# Nanobody design against TsaE

The target was the tRNA threonylcarbamoyladenosine biosynthesis protein TsaE from Clostridia.

Target sequence: MSEVTRFMTHGQEETIALASAVAQMLAPGDTVLLHGDLGAGKSVFARGLGRGLGVTGAMPSPTFVLLIPHEGRVPFYHYDLYRISDPDEFEQAGLDEFIGGDGVAAVEWPEMADLDVEPALTVTIERTDDDDAARVISIVNAGVKGYNPEALSRWRTEA

Starting nanobody, numbered sequentially along the chain: QVQLAESGGGLVQAGGSLRLSCAASGRTSSIFQMGWFRQAPGKERDFVAGIRLSSGNTYYADSVKGRFTITRDNYKNTLYLQMDSLKPEDTAVYYCKGTVKLGSRWKIVQVWGQGTLVTVSS

All structures and outcomes here are computed predictions and have not been tested experimentally.

## Round 1

Asparagine went in place of the binder's Val109, a CDR3 residue that only grazed target Glu118. Once this substitution was made, the binder was predicted to grip more loosely than the template, the best design so far (here, the starting nanobody). It could no longer be placed reliably on the target, a loss that valine's slight contact does not explain.

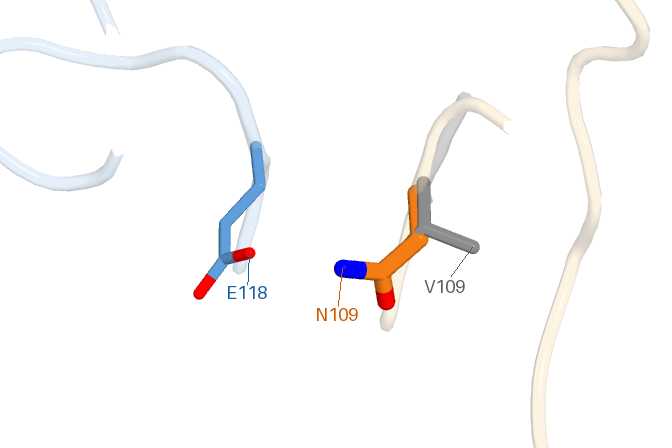
Asparagine in place of Val109 near Glu118, with the old side chain gray, the new one orange and target residues blue. Here and below, any dashes link polar atoms that lie close in one sampled model; the text follows the consensus of the predictions, so the two can differ.

## Round 2

Lysine was tried in place of Arg52 in CDR2. The arginine lay against target Glu97 and Phe98, hydrogen-bonded to the Glu97 backbone and formed a salt bridge with Asp102. Carrying lysine, the binder was impaired in predicted binding relative to the template. Its position became uncertain, suggesting that positive charge alone could not replace arginine's broad, flat end.

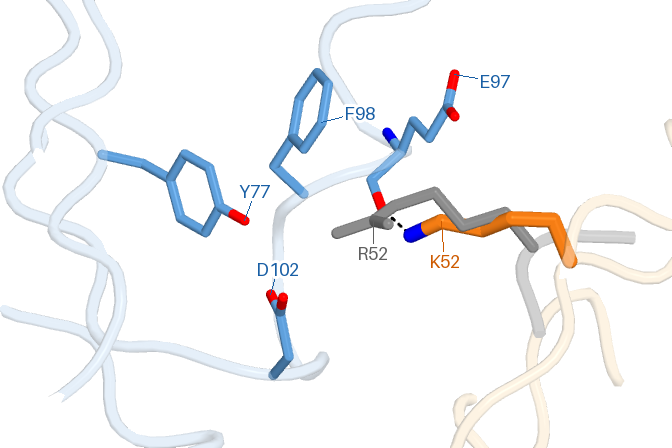
Lysine in place of Arg52, with target Glu97, Phe98 and Asp102.

## Round 3

Valine went in place of CDR3's Ile108, whose backbone hydrogen-bonded to that of target strand residues Asp116 and Glu118. One would have expected this variant to bind more weakly than the template. No dependable pose emerged. Valine can make the same backbone bonds, so side-chain fit probably mattered too.

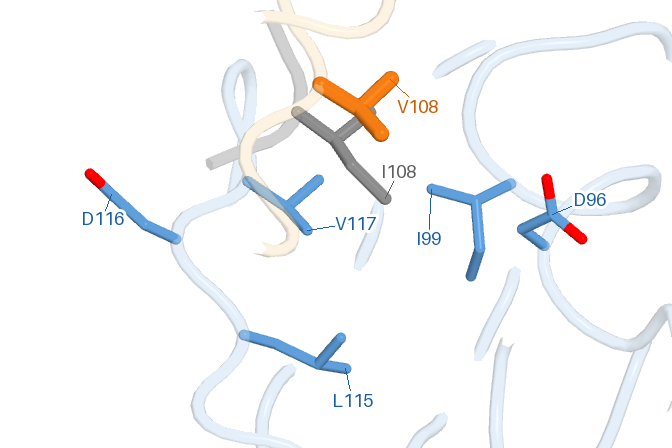
Valine in place of Ile108, with target Ile99, Leu115 and Asp116.

## Round 4

This round put tyrosine in place of both Phe32 and Gln33 in CDR1, asparagine in place of Ser55 in CDR2, and arginine in place of Lys107 in CDR3. Phe32 rested on target Asp96, Gln33 hydrogen-bonded to the target backbone at Glu97 and Ile99, and Ser55 brushed Glu97. Lys107 lay against target Asp116 and paired with Glu118.

With these substitutions, the modelled grip was looser than the template's. The binding mode was unclear, and no single change could be blamed.

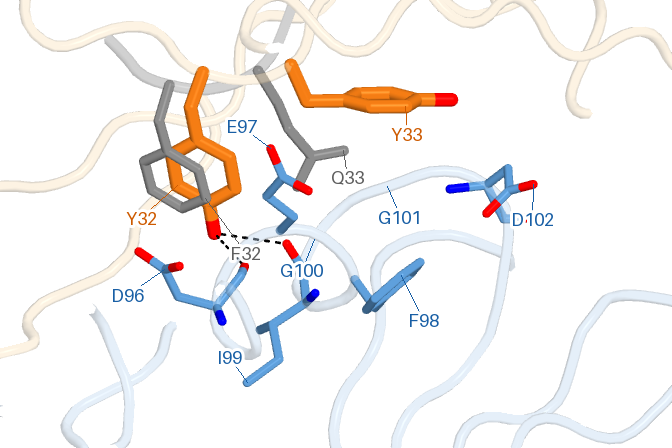
Tyrosine in place of Phe32 and Gln33, with target Asp96, Glu97 and Ile99.

## Round 5

Histidine went in place of CDR3's Lys101, which rested on target Glu91 and formed salt bridges with Glu91 and Asp96. Carrying histidine, the binder was about unchanged in predicted binding, and the template was kept.

The histidine only skimmed Asp96. Elsewhere, binder Gln110 gained a hydrogen bond to the backbone of target Gly29, while binder Lys107 came away from Asp116. The salt bridges at position 101 were apparently dispensable.

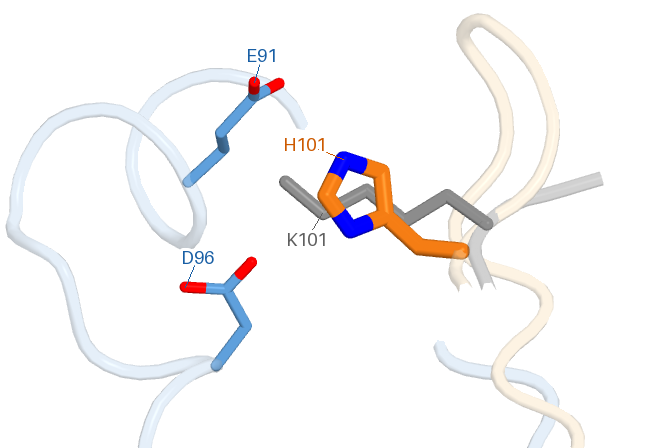
Histidine in place of Lys101, with target Glu91 and Asp96.

## Round 6

Glutamine was tried in place of CDR3's Lys97, which hydrogen-bonded to the backbone of target Gly100. This variant was expected to bind more weakly than the template. The model could not settle on a complex, perhaps because a shorter, neutral donor served that backbone less well.

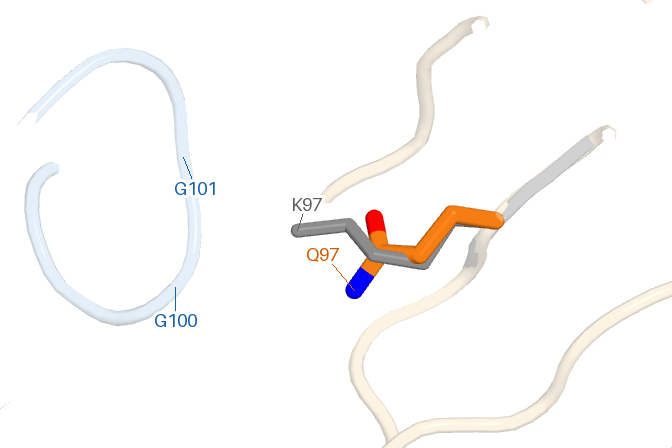
Glutamine in place of Lys97, overlaid on the template's pose beside target Gly100 and Gly101.

## Round 7

Methionine went in place of Lys101, the binder's salt-bridge partner for target Glu91 and Asp96. With this substitution, the predicted grip was looser than the template's, and the pose was unreliable. Unlike lysine or histidine, methionine offers these acids no hydrogen-bond donor, which may have contributed.

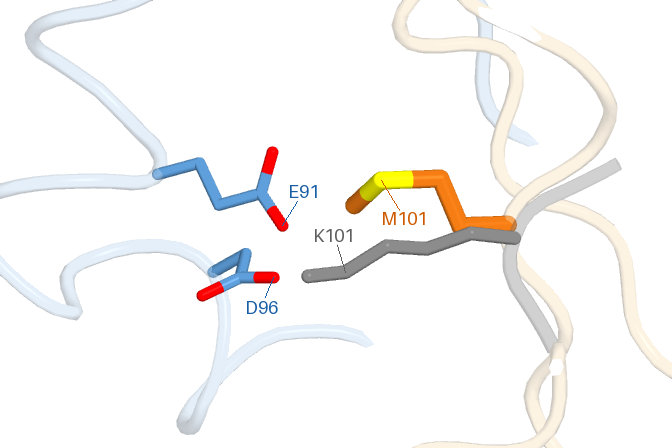
Methionine in place of Lys101, with target Glu91 and Asp96.

## Round 8

Leucine was put in place of the binder's Arg52, which touched target Glu97, Phe98 and Asp102. Carrying leucine, the binder was impaired in modelled binding against the template. No trustworthy arrangement was found. A branched hydrocarbon that cannot form hydrogen bonds was probably ill suited to this acidic patch.

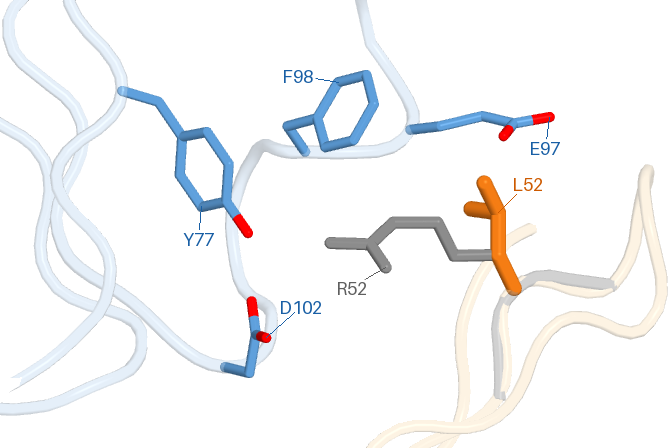
Leucine in place of Arg52, overlaid on the template's pose beside target Glu97, Phe98 and Asp102.

## Round 9

The binder received methionine in place of Phe32, proline in place of Arg52, tyrosine in place of Arg105 and leucine in place of Ile108. Phe32 rested on target Asp96, Arg52 touched Glu97, Phe98 and Asp102, and Ile108 paired with the target strand. Arg105, in CDR3, had no lasting contact.

One would have expected this variant to bind more weakly than the template. Its placement was uncertain. Proline removed the hydrogen-bond donors at position 52, but the separate effects could not be untangled.

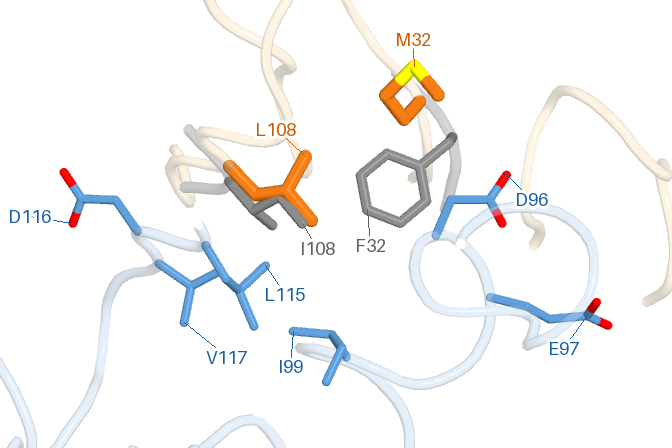
Leucine in place of Ile108 and methionine in place of Phe32, with target Asp96, Ile99, Leu115 and Asp116.

## Round 10

Tyrosine went in place of the binder's Arg52, which lay on target Glu97 and Phe98 and paired with Asp102. Once this substitution was made, the binder was predicted to grip far more tightly than the template, and it became the new template.

Tyr52 rested on target Asp96 and Glu97 and hydrogen-bonded to Asp96. The binder's Asn57 and Tyr59 both gained hydrogen bonds to Glu97, with Tyr59 also settling against it. A flat ring bearing a donor plausibly combined packing and polar bonding in a way that lysine and leucine could not.

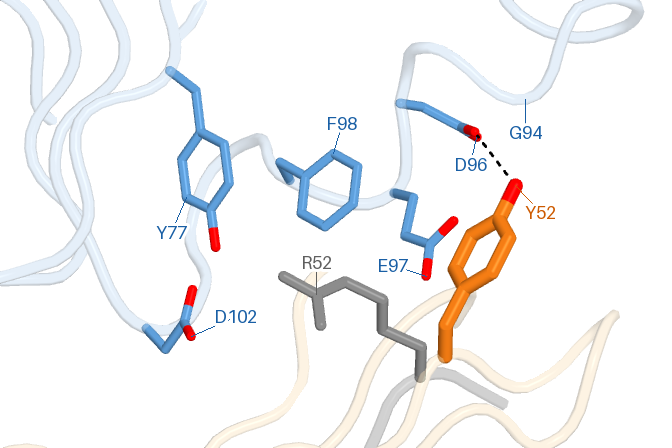
Tyrosine in place of Arg52, with target Asp96, Glu97, Phe98 and Asp102.

## Round 11

Tryptophan was tried in place of the binder's Lys101, still paired with target Glu91 and Asp96. Carrying tryptophan, the binder was severely impaired in predicted binding relative to the template. Its pose was no longer well defined. The large ring may not have fitted among the neighbouring side chains of this template.

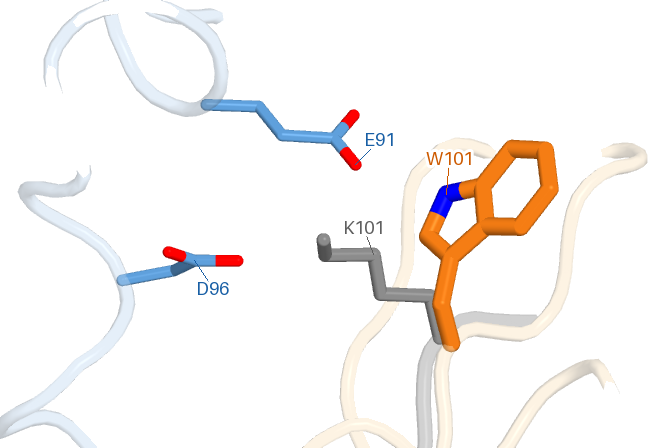
Tryptophan in place of Lys101, overlaid on the template's pose beside target Glu91 and Asp96.

## Round 12

The binder received tyrosine in place of Phe32, serine in place of Gln33, arginine in place of Tyr52 and arginine in place of Lys107. Phe32 touched target Asp96, and Gln33 bonded to the target backbone at Glu97, Ile99 and Gly101. Tyr52 engaged Asp96 and Glu97, while Lys107 lay along Asp116 and paired with Glu118.

This variant was expected to bind far more weakly than the template, and it gave no convincing complex. Undoing the Round 10 substitution probably contributed, though the other changes may have too.

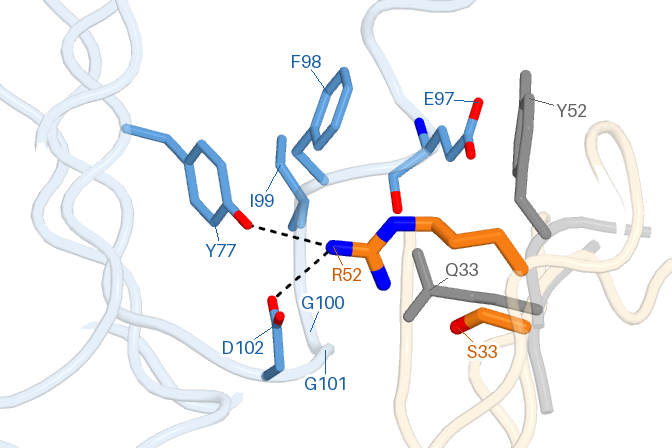
Arginine in place of Tyr52 and serine in place of Gln33, with target Glu97, Phe98, Ile99 and Asp102.

## Round 13

Asparagine went in place of the binder's Gln33, which hydrogen-bonded to the backbone of target Glu97, Ile99 and Gly101. With this substitution, the modelled grip was far looser than the template's. The binder could not be positioned with confidence. In this setting, an amide one carbon shorter may have reached the target poorly.

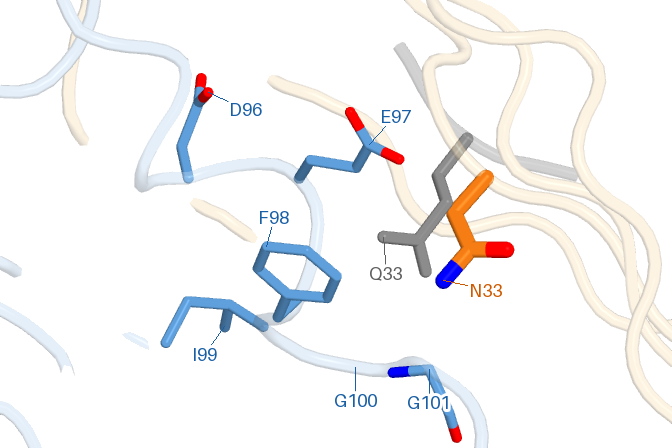
Asparagine in place of Gln33, with target Glu97, Ile99 and Gly101.

## Round 14

Methionine was put in place of the binder's Phe32, whose ring rested on target Asp96. Carrying methionine, the binder was greatly impaired in computed binding relative to the template. The pose was doubtful, possibly because a flexible chain supported this template's CDR1 less well than the ring had.

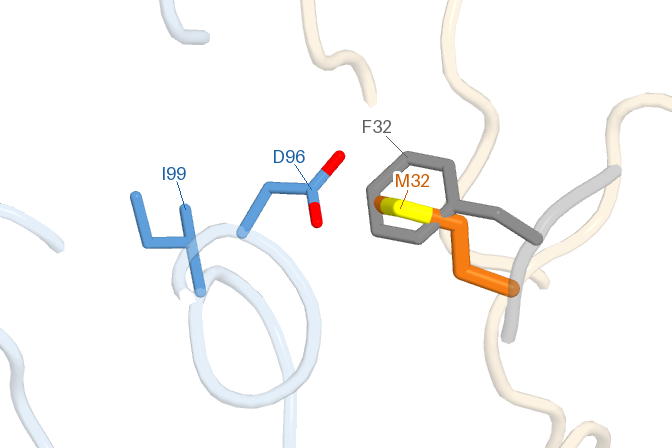
Methionine in place of Phe32, with target Asp96 and Ile99.

## Round 15

Aspartate went in place of CDR2's Tyr59, which hydrogen-bonded to target Glu97 and lay against Glu97 and Phe98. One would have expected this variant to bind far more weakly than the template. No reliable complex appeared. Losing the ring and bringing negative charge toward Glu97 and Asp102 were both likely costs.

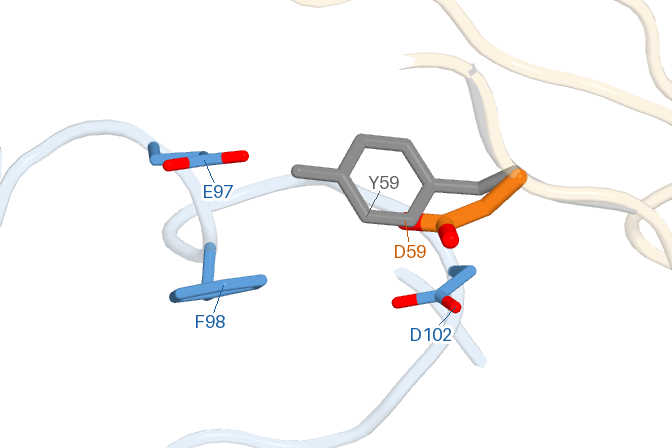
Aspartate in place of Tyr59, overlaid on the template's pose beside target Glu97, Phe98 and Asp102.

## Round 16

Leucine was tried in place of Phe32, the binder residue lying on target Asp96. With this substitution, the binder was predicted to grip far more loosely than the template. Its placement was unresolved. Hydrophobic character alone was seemingly not enough with the surrounding residues left as they were.

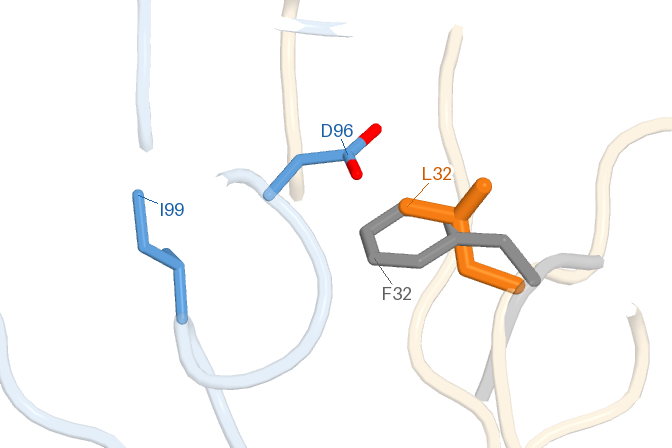
Leucine in place of Phe32, with target Asp96 and Ile99.

## Round 17

Arginine went in place of CDR2's Ser54, which had no consistent target contact in the template. Carrying arginine, the binder was improved in predicted binding and became the new template.

Arg54 lay against target Glu91 and formed salt bridges with Glu91 and Asp96. Binder Tyr59 gained contact with Asp102, while binder Lys101 lost its salt bridge to Asp96. The long, positive side chain apparently reached acids that serine could not, taking over from Lys101.

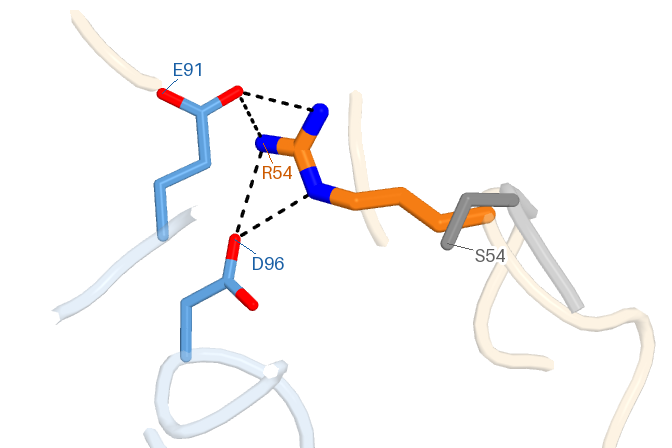
Arginine in place of Ser54, with target Glu91 and Asp96.

## Round 18

The binder received leucine in place of Phe32, asparagine in place of Gln33, tryptophan in place of Lys101 and phenylalanine in place of Trp106. Phe32 rested on target Asp96, Gln33 bonded to the target backbone at Glu97, Ile99 and Gly101, and Lys101 now only grazed Glu91. Trp106, in CDR3, lay on target Pro87 and Glu91 and paired backbones with Asp116.

This variant was expected to bind more tightly than the template, which it replaced.

Leu32 stayed on Asp96, and Asn33 kept the bonds to Glu97 and Ile99. Trp101 nestled against target Phe90, Asp96 and Leu115 and hydrogen-bonded to Asp96. Phe106 lay on target Asp114, retaining the backbone pairing. Binder Tyr52 gained contact with Phe98, Gly101 and the Asp102 backbone but lost its hydrogen bond to Asp96, and framework Phe47 left target Pro28 and Asp102.

Leu32, Asn33 and Trp101 had each been strongly unfavorable alone on the previous template, so context evidently mattered. Arg54 may have freed position 101 from pairing with the acids, and the smaller Phe106 may have made room for tryptophan. No variant isolated either effect.

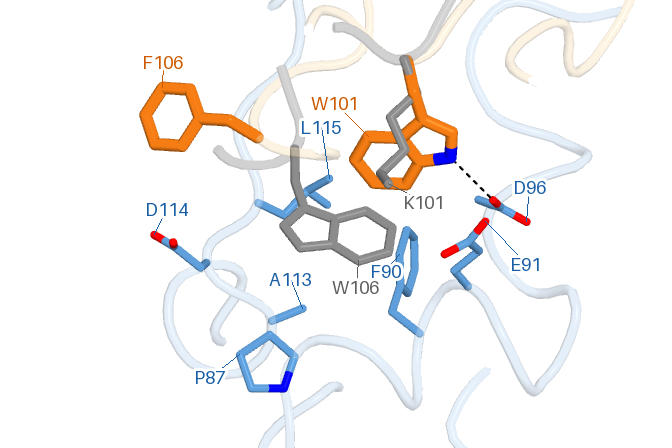
Phenylalanine in place of Trp106 and tryptophan in place of Lys101, with target Phe90, Glu91, Asp96, Asp114 and Leu115.

## The resulting design

The Round 18 variant was the best overall, with a confidently modelled interface and far stronger predicted binding than the starting nanobody. It carried Leu32, Asn33, Tyr52, Arg54, Trp101 and Phe106.

Final sequence: QVQLAESGGGLVQAGGSLRLSCAASGRTSSILNMGWFRQAPGKERDFVAGIYLRSGNTYYADSVKGRFTITRDNYKNTLYLQMDSLKPEDTAVYYCKGTVWLGSRFKIVQVWGQGTLVTVSS

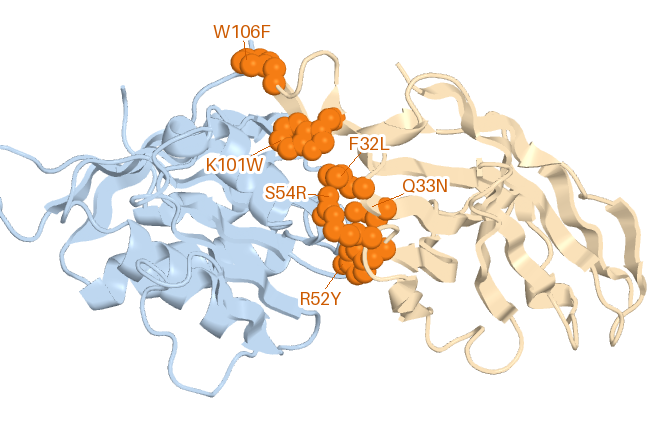
The final complex, with the target pale blue, the binder pale orange and side chains that differ from the start shown as orange spheres.

## What the target wants from a binder

The predictions favored flat rings and hydrogen-bond donors against the target's acidic stretch from Glu91 to Asp102. In the binder's CDR2, that meant tyrosine at 52 and 59 and a long, positive arginine at 54, reaching Asp96. They also favored donors for the target backbone: an amide at binder position 33 for Glu97 and Ile99, and Lys97 and Thr99 for Gly100.

In CDR3, the preferred arrangement paired the backbone of binder residues 106 and 108 with the target strand at Asp116 and Glu118. Binder Ile108 rested on target Ile99 and Leu115, and binder Lys107 formed a salt bridge with Glu118. Tryptophan at 101 covered target Phe90 and Leu115, but was favored only in the design that also held Leu32, Asn33, Arg54 and Phe106.

The predictions argued against lysine or leucine at binder position 52, aspartate at 59, glutamine at 97, methionine at 32 or 101, valine at 108 and asparagine at 109. They also discouraged introducing Leu32, Asn33 or Trp101 alone, since those residues were favored only as part of a combination.